# Shaping an Antibody Against a Prophage Regulatory Protein

A helical glutamate, set in a run of acidic residues, was the landmark of this site on a prophage regulatory protein from Alphaproteobacteria. The binder was an antibody Fv. Every structure and binding outcome here came from prediction, and nothing was measured.

Target sequence, possibly a single domain: MQILMKTPDVCAATGMKRPTLYEHMAKGLFPRPIKLGPKLATWPQAEVARMNAARIAGKDEEEIKALVVALTSERKNCV

Starting Fv: VH: QVQLVQSGGEVKKPGASVKVSCKASGYTSSDLSISWVRQAPGQGLEWMGWINSDQGIIKYAQKVQGRVSMTIDTHTSTANMELRSLRSDDTAVYYCAKTVVFYDRSILTLSISVWGQGTTVTVSS VL: DVVMTQSPLSLPVTLGQPASISCRSSQSLVDSLGDSLLSWFQQRPGQSPRRLIYKASDRDSGVPDRFSGSGSGTDFTLKISRVEAEDVGVYYCMQNLQLPPTFGGGTKVEIK

Modelled complex:
């Protein structure tokens, strides 16, 4: 079951505060949200888990950017 | 920081094989993604291939297809490249290099960043 | 294969003066995100290559800010704002939009 997480849940799960999360998205270091409405930014829980796993493994900045591209591309395959 | 340390230089005769190893350190992940690039004396850089342990993908340059084998041992964090049926024009410095793959659906691109110190292979009669 | 052409082949420079190296690709290097997939490497005498720039203009970690990359599409430039003695070596561009990744022929930077 895929859970869509809201901004506070993502911040709690990653240990990032909201300004840091937005900075990372701007730099391509975290996936951009799936907008379910004008004020409803969400992220698949599996993507957040993959991002956490990559950082725990010590992946560098370029490897993190590559993961973000892959995760975003994989969204197009969800049916 | 990731560091790549390569095996020592070798002198080989034509027709022999050579195996160059590349040990990665500074990784906490078992995933390795390594390109092999060579440089003939006084010449530029030539990509030979790439191997990714995470996805199990190997790509070889057309020029060396059929003579080259690349492997990764994730337990020792070591990439190996073997080049068979050596010729004098295989004389070169062989580099391994950390490679980040960007994969967006069917499009794969390779970003080469950190290089090993190089391994000199001399093929002479 | 994408052909990468560098100029000049040899670039004698005076310490403290700027240097500029050109790289041209046979095809556009722009990806689907609008980034130009062009890297610059420095190879000092007797050493392995070191990446300076990726995505045409993004400076790699630990690279001095006197190095800058510019350009898009097919025409690219590496600039050194003030050449230092340690900048002697051969500089290579590389495209990584298409397999195989391909390198320019190199530009040798020397102090005159």
């Amino acid at each position: 079951m895929q859970i869509l997480m809201k901004t506070p849940d993502v911040c709690a799960a990653t240990g990032m505060k909201r300004p840091t999360l937005y900075e990372h998205m701007a730099k391509g270091l975290f996936p951009r949200p799936i907008k379910l409405g004008p004020k409803l930014a969400t992220w698949p829980q599996a993507e957040v888990a993959r991002m956490n796993a990559a950082r725990i493994a010590g992946k560098d900045e370029e490897e993190i950017k590559a993961l973000v591209v892959a995760l975003t591309s994989e969204r197009k395959n969800c049916v | 920081q990731v560091q790549l340390v390569q095996s020592g230089g070798e002198v080989k005769k034509p027709g022999a094989s050579v195996k160059v190893s590349c040990k990665a350190s500074g990784y906490t992940s078992s995933d390795l993604s390594i390109s092999w690039v060579r440089q003939a004396p006084g010449q530029g850089l030539e990509w030979m291939g790439w191997i990714n342990s995470d996805q199990g993908i190997i790509k070889y340059a057309q020029k060396v297809q059929g003579r080259v084998s690349m492997t990764i041992d994730t337990h020792t964090s070591t990439a190996n490249m073997e080049l068979r049926s050596l010729r004098s024009d295989d004389t070169a410095v062989y580099y391994c290099a950390k490679t980040v793959v960007f994969y967006d659906r069917s499009i794969l691109t390779l970003s080469i960043s950190v290089w090993g110190q190089g391994t000199t292979v001399t093929v002479s009669s | 294969d994408v052909v990468m052409t560098q100029s000049p082949l040899s670039l004698p420079v005076t310490l403290g003066q700027p240097a500029s190296i050109s790289c041209r690709s046979s095809q556009s290097l722009v990806d689907s995100l609008g980034d130009s997939l062009l890297s610059w490497f420095q190879q000092r005498p007797g050493q392995s290559p070191r990446r300076l720039i990726y995505k045409a203009s993004d400076r790699d970690s630990g690279v001095p800010d006197r190095f800058s990359g510019s350009g898009s599409g097919t025409d690219f430039t590496l600039k050194i704002s003030r050449v230092e003695a340690e900048d002697v070596g051969v500089y290579y561009c590389m495209q990584n939009l298409q397999l195989p990744p391909t390198f320019g022929g190199g530009t040798k930077v020397e102090i005159k």

Binder residues carry H: for the heavy chain or L: for the light chain, and target residues have no prefix. Numbering is sequential along each chain.

The landmark, Glu62, initially formed a salt bridge with L:Arg51 and a hydrogen bond with H:Ser111. In CDR-H3, H:Lys98 paired with Asp60 and Glu63, H:Val100 rested against Glu62 and Glu63, and H:Phe102 covered Glu62, Lys65, Ala66 and Val69. Each candidate was made from, and compared with, the best design so far, called the reference.

## Candidate 1

Changing H:Asp31 to Arg, H:Phe102 to Gly, H:Ser106 to Pro and H:Ile107 to Pro was a predicted loss for binding. No reliable complex emerged. Arginine put a positive charge where aspartate had paired with Lys59, glycine removed the ring covering the helix, and the prolines could have distorted CDR-H3. The starting design remained the reference.

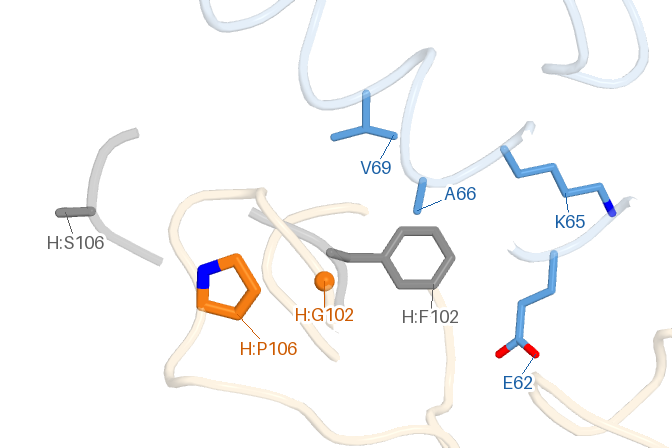
H:Phe102 to Gly and H:Ser106 to Pro near Glu62, Lys65, Ala66 and Val69, with old side chains gray, new ones orange and target residues blue. In every panel, a dashed line is a polar contact in that particular model; the text goes by what most predictions agree on, which may be fewer bonds.

## Candidate 2

Once H:Tyr103 to Lys and L:Ser36 to Asn were introduced, the Fv became a much tighter binder in the prediction. The contacts did not explain why. Lysine only grazed Val69, Ala70 and Ser73, as tyrosine had, and position 36 in CDR-L1 made no lasting contact in either form. Both mutations entered the reference.

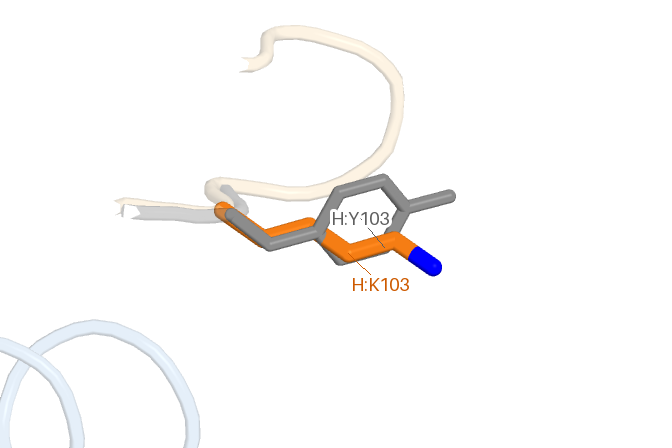
H:Tyr103 to Lys, with no target residue close enough to draw.

## Candidate 3

With H:Tyr27 to Glu, H:Ser29 to Trp, H:Phe102 to His and H:Ser111 to Arg, computed binding strength seemed far lower than for the reference. The placement of the Fv became uncertain. Glutamate near Glu63 risked repulsion, histidine offered Val69 a more polar ring, and arginine may have been too long for serine's place beside Glu62. The candidate was dropped.

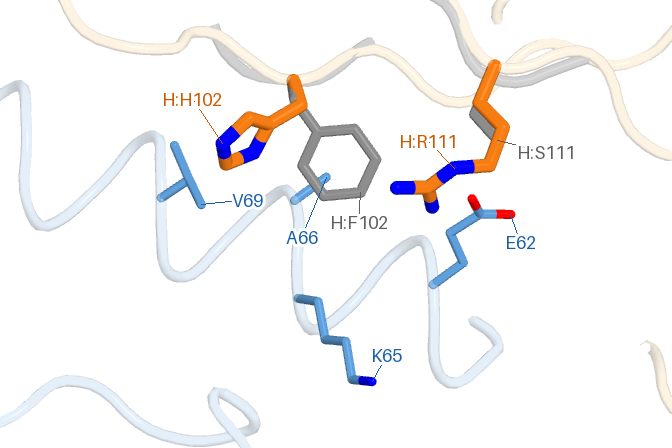
H:Phe102 to His and H:Ser111 to Arg, overlaid on the reference pose beside Glu62, Lys65, Ala66 and Val69.

## Candidate 4

Together, H:Ser29 to Pro, H:Val101 to Tyr, H:Ser111 to Arg and L:Tyr54 to Glu strongly disfavored modelled binding. No dependable pose was found. The framework residue L:Tyr54 had skimmed Glu61 and Glu62, an unpromising neighborhood for another acid. Arginine again replaced the serine bonded to Glu62, suggesting that an opposite charge helps only if it fits. The reference stood.

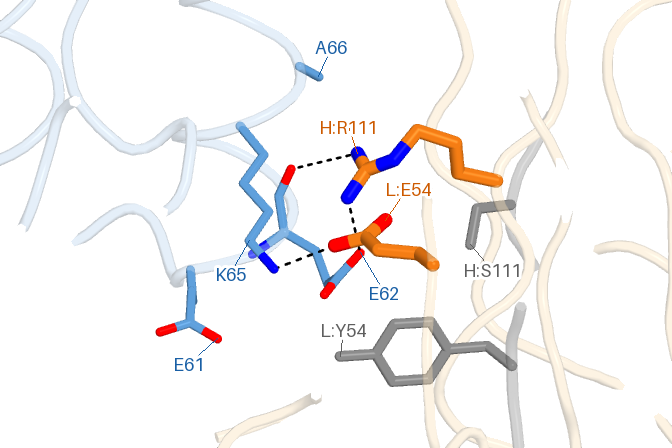
H:Ser111 to Arg and L:Tyr54 to Glu near Glu61, Glu62, Lys65 and Ala66.

## Candidate 5

For the variant with H:Ser29 to Glu, H:Val101 to Gly and H:Lys103 to Met, the interface was predicted to bind far worse. It lacked a settled pose, although the old residues had only brushed the target: H:Ser29 at Ala57 and Lys59, H:Val101 at Ala66, and H:Lys103 around Val69. A floppier CDR-H3 or the lost lysine charge may have been responsible. Nothing was retained.

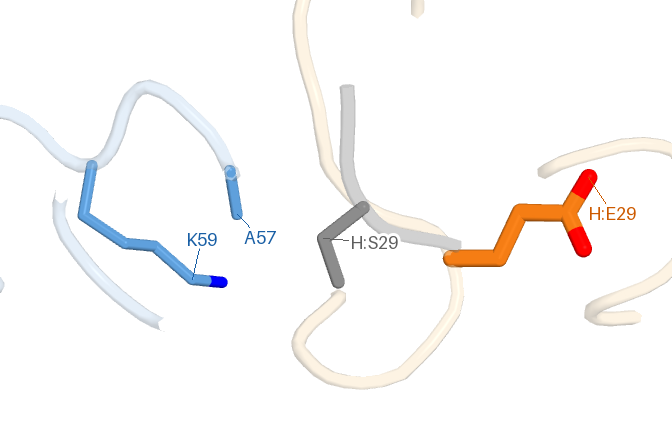
H:Ser29 to Glu, overlaid on the reference pose beside Ala57 and Lys59.

## Candidate 6

Pairing H:Phe102 to Gly with H:Lys103 to Tyr was a large predicted loss. Neither position kept a stable contact, H:Asp104 and H:Arg105 lost their hydrogen bonds to Ser73, and H:Arg105 left Lys76. The light chain gained contacts with Glu62, Lys65 and Val69, but these apparently could not compensate. The ring may have anchored the loop, though the simultaneous reversal at 103 confounded that reading. The reference was unchanged.

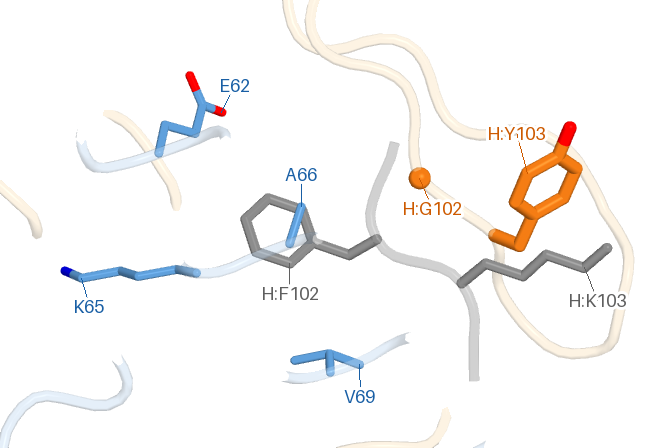
H:Phe102 to Gly and H:Lys103 to Tyr near Glu62, Lys65, Ala66 and Val69.

## Candidate 7

Once H:Thr28 to Ala, H:Gln55 to Glu and H:Asp104 to Tyr were introduced, the Fv became a tighter binder by prediction. Alanine gave up threonine's hydrogen bonding to the backbone of Ala57 and Gly58, while position 55 stayed clear of the target. Tyrosine traded aspartate's hydrogen bond to Ser73 for packing against Val69 and Ser73, and L:Leu33 also settled against Val69. Covering that hydrophobic side chain plausibly outweighed the lost polar contacts. All three mutations were carried forward.

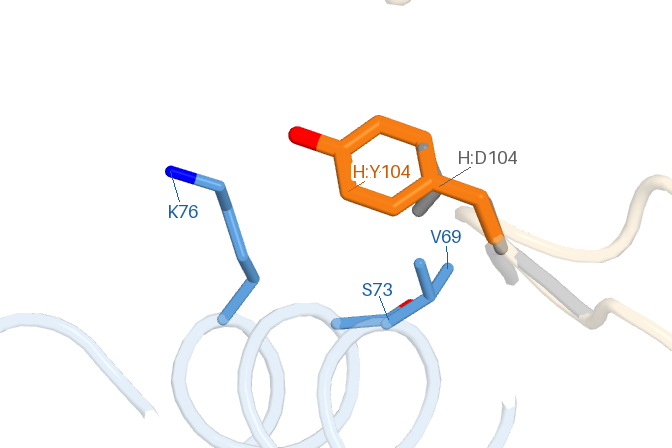
H:Asp104 to Tyr near Val69, Ser73 and Lys76.

## Candidate 8

With H:Ala28 to Phe, H:Lys103 to Leu, L:Leu33 to Phe and L:Asp58 to Glu, expected binding strength seemed far below that of the reference. The model could not place the Fv reliably. The new rings may have crowded Ala57 and Val69, leucine removed the charge at 103, and glutamate lengthened the acid that had paired with Lys65. None was kept.

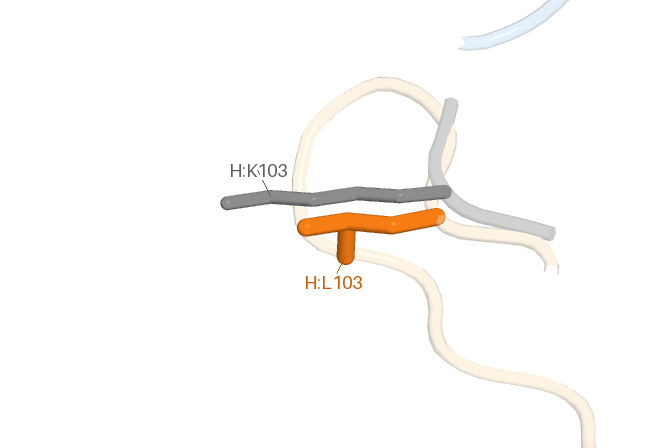
H:Lys103 to Leu, with no target residue within drawing range.

## Candidate 9

Combining H:Phe102 to Trp, H:Lys103 to Leu and L:Tyr54 to Trp strongly disfavored predicted binding. No trustworthy complex formed. Both original rings had lain against Glu62, so enlarging them together may have overfilled the space. Alternatively, losing H:Lys103 mattered, since every candidate replacing it had fared poorly. The reference held.

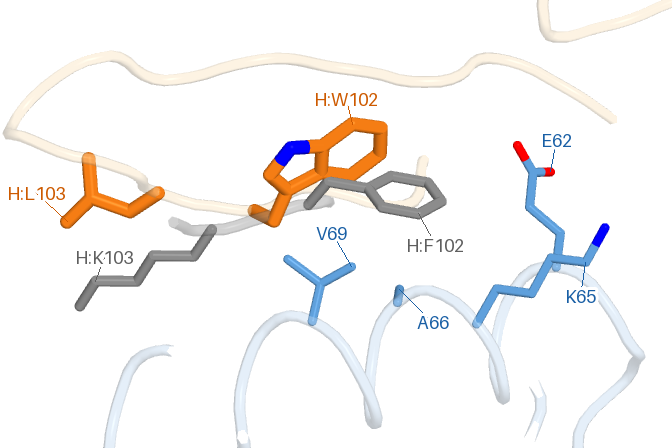
H:Phe102 to Trp and H:Lys103 to Leu, overlaid on the reference pose beside Glu62, Lys65, Ala66 and Val69.

## Candidate 10

With H:Ser29 to Ala, H:Phe102 to Val, H:Tyr104 to Gly and L:Asp58 to Glu, the modelled interface bound far worse. Valine merely brushed Ala66, and glycine only grazed Ser73. L:Leu33 left Val69, and H:Arg105 lost its backbone hydrogen bond to Ser73. Because L:Glu58 preserved the salt bridge to Lys65, removing the rings from the helix was the likelier cause. The candidate was discarded.

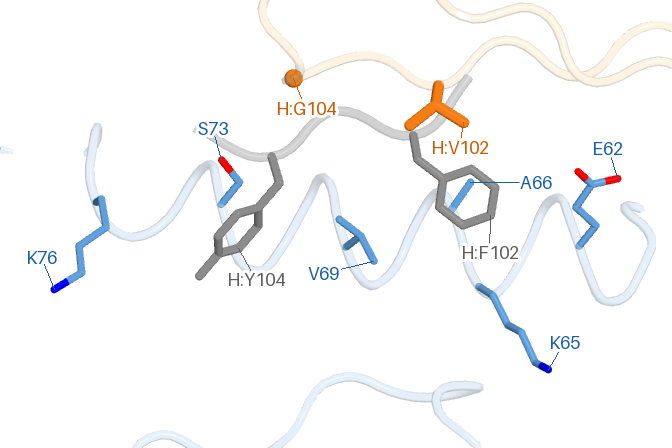
H:Phe102 to Val and H:Tyr104 to Gly along the helix from Glu62 to Lys76.

## Candidate 11

The pair L:Asp35 to Asn and L:Asn36 to Ser was binding-neutral in the prediction. Neither position held the target before or after, although L:Lys55 now lay near the like-charged Lys65. Restoring serine at no evident cost hinted that H:Lys103 had driven the gain in candidate 2, without isolating it. The reference stayed.

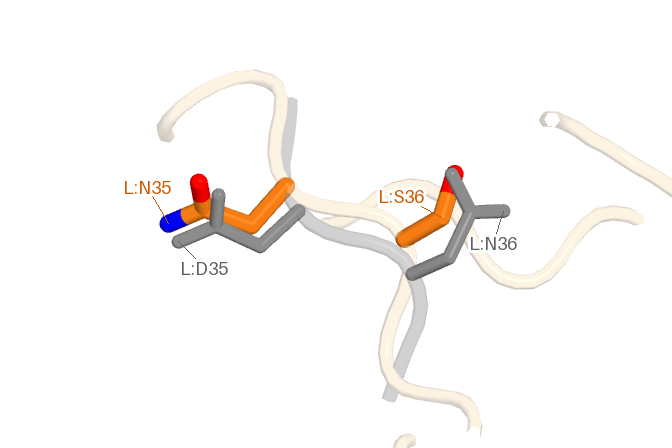
L:Asp35 to Asn and L:Asn36 to Ser, with no target residue near enough to show.

## Candidate 12

Once H:Asp54 to Ser, H:Ile57 to Lys, H:Phe102 to Trp and L:Asp60 to Ser were introduced, the Fv became a tighter predicted binder. Tryptophan kept the packing against Glu62, Lys65, Ala66 and Val69 and added a hydrogen bond to Glu62, which its indole NH can donate and phenylalanine cannot. The other mutations made no lasting contacts, but their shift toward positive charge may have suited this acidic site. Tryptophan's poor showing in candidate 9 thus probably reflected its companions. All four mutations joined the reference.

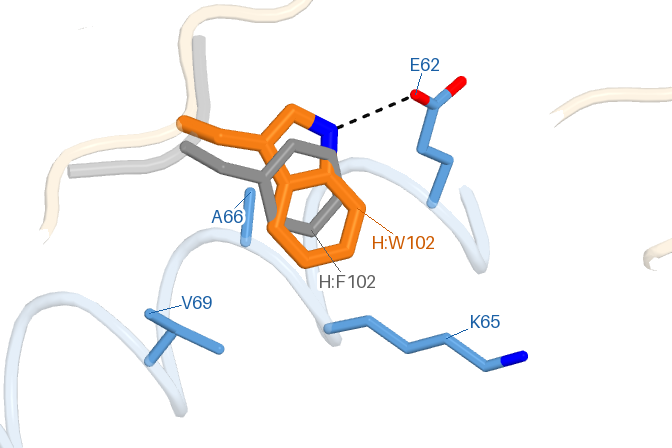
H:Phe102 to Trp near Glu62, Lys65, Ala66 and Val69.

## Candidate 13

With H:Asp31 to Lys and L:Leu33 to Ala, computed binding strength seemed far lower than for the reference. Aspartate had by then only skimmed Lys59, and lysine lost even that contact, perhaps through repulsion. Alanine no longer reached Val69. H:Ala28 gained packing against Gly58, but H:Lys98 lost its packing against Glu63. Neither mutation was adopted.

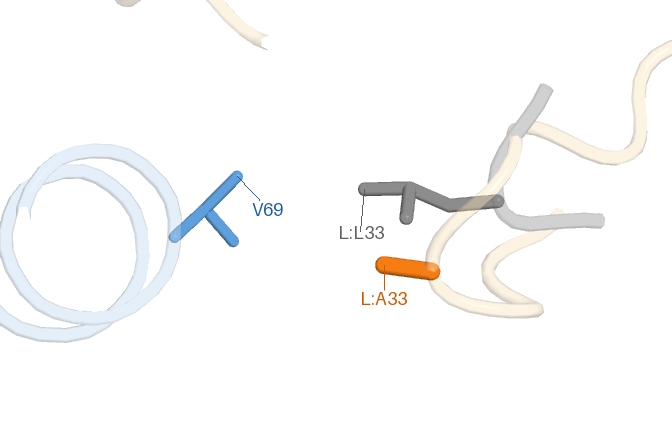
L:Leu33 to Ala near Val69.

## Candidate 14

Together, H:Ala28 to Leu, H:Trp102 to Phe and H:Arg105 to Tyr disfavored predicted binding. Leucine rested against Ala57 as alanine had. Tyrosine kept the backbone bond to Ser73 and replaced a like-charge encounter with hydrogen bonding and packing at Lys76, while L:Tyr54 gained a hydrogen bond to Lys65. Against these apparent improvements, phenylalanine lost the hydrogen bond to Glu62, which suggested that this bond was valuable. The reference was retained.

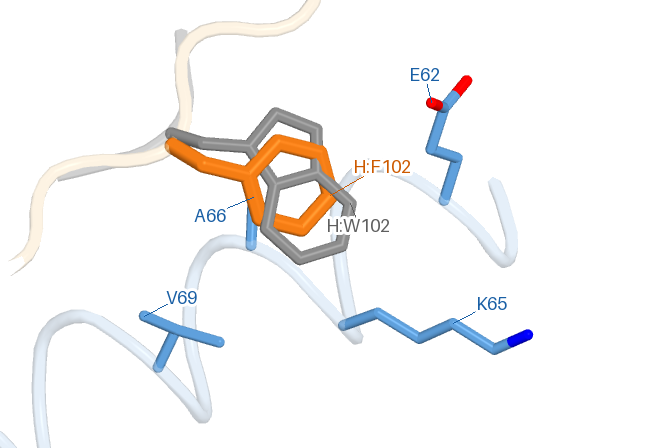
H:Trp102 to Phe near Glu62, Lys65, Ala66 and Val69.

## Candidate 15

With H:Lys98 to Asp, H:Tyr104 to Phe, H:Ser111 to Gly and L:Leu33 to Ile, the interface was expected to bind far worse. No credible pose remained. The substitutions beside Val69 were conservative, but aspartate reversed the charge facing Asp60 and Glu63, and glycine removed the hydroxyl bonded to Glu62. Those changes were the stronger suspects, and the candidate was set aside.

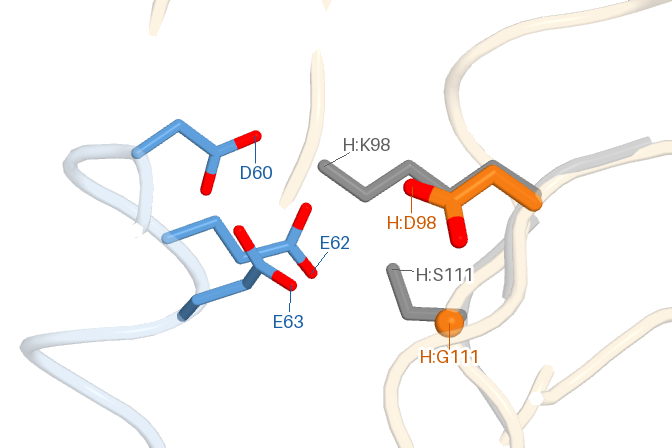
H:Lys98 to Asp and H:Ser111 to Gly, overlaid on the reference pose beside Asp60, Glu62 and Glu63.

## Candidate 16

Changing H:Ser29 to Lys, H:Lys98 to His, H:Tyr104 to Asn and L:Tyr54 to Gly was a large predicted loss. The pose was again unresolved. Histidine, short and mostly neutral, was probably a poor partner for Asp60 and Glu63. The rings against Val69 and Glu62 were removed too, so no single cause could be assigned. The reference stood.

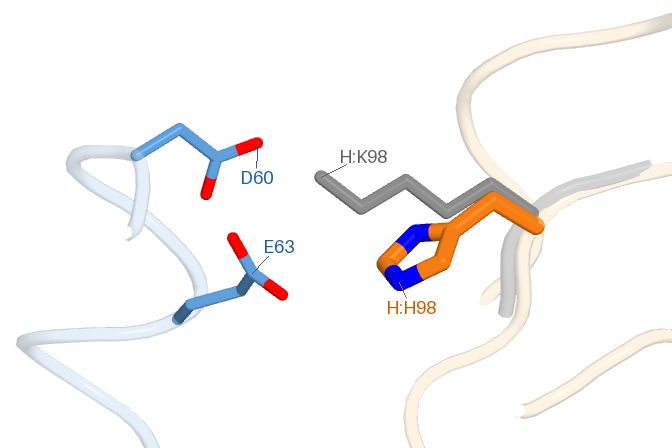
H:Lys98 to His, overlaid on the reference pose beside Asp60 and Glu63.

## Candidate 17

Once H:Ser29 to Leu and H:Lys98 to Asn were introduced, the Fv became a much weaker binder in the model, with no reliable placement. Neutral asparagine could not replace lysine's salt bridging to Asp60 and Glu63. Every substitution at 98 had removed a dependable positive charge, a plausible shared cause. However, every candidate altering H:Ser29 had also fared badly, so leucine could not be cleared. Neither mutation was kept.

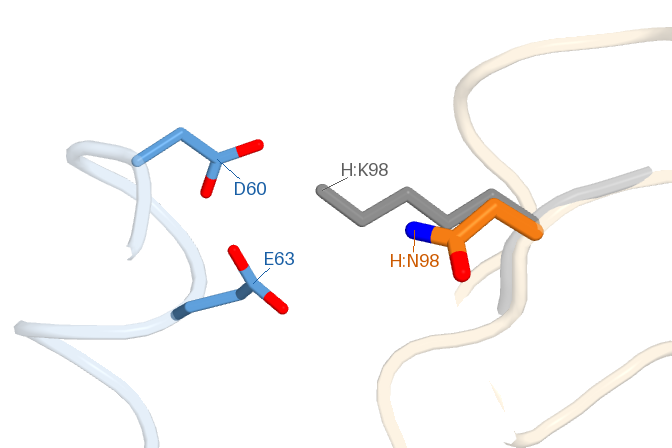
H:Lys98 to Asn, overlaid on the reference pose beside Asp60 and Glu63.

## What the target wanted from a binder

Candidate 12 was the best design overall, with a confidently modelled interface and far better predicted binding than the start. It combined the mutations of candidates 2, 7 and 12.

Final Fv: VH: QVQLVQSGGEVKKPGASVKVSCKASGYASSDLSISWVRQAPGQGLEWMGWINSSEGKIKYAQKVQGRVSMTIDTHTSTANMELRSLRSDDTAVYYCAKTVVWKYRSILTLSISVWGQGTTVTVSS VL: DVVMTQSPLSLPVTLGQPASISCRSSQSLVDSLGDNLLSWFQQRPGQSPRRLIYKASDRSSGVPDRFSGSGSGTDFTLKISRVEAEDVGVYYCMQNLQLPPTFGGGTKVEIK

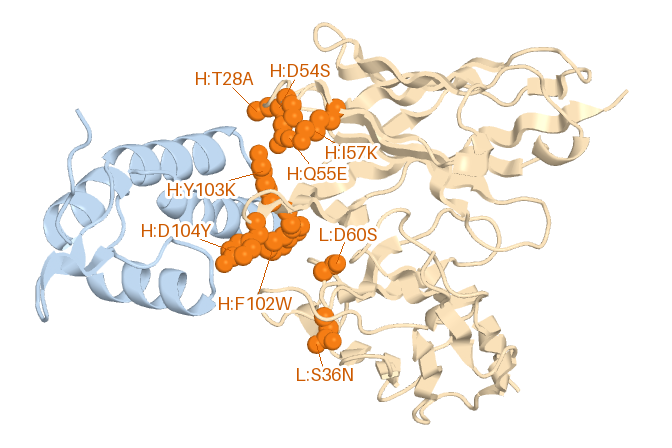
The final complex, with the target pale blue, the binder pale orange and side chains that differ from the start as orange spheres.

At the acidic end of the site, the predictions favored a long cation, H:Lys98, facing Asp60 and Glu63, with H:Val100 packed nearby and H:Tyr27 hydrogen bonded to Glu63. Glu62 was best served by the charge of L:Arg51, the small hydroxyl side chain of H:Ser111 and the ring of L:Tyr54.

Along the helix, they favored a large aromatic hydrogen bond donor, H:Trp102, with H:Tyr104 and L:Leu33 covering Val69. The acid L:Asp58 met Lys65, and the backbone of H:Arg105 held Ser73. Keeping H:Lys103 also appeared helpful, although its contacts did not show why.

The predictions argued against small side chains at H:102, H:104 or L:33, loss of the charge at H:98, cations at H:31 near Lys59, and arginine at H:111. Because mutations always came in groups, these preferences remained inferences about combinations.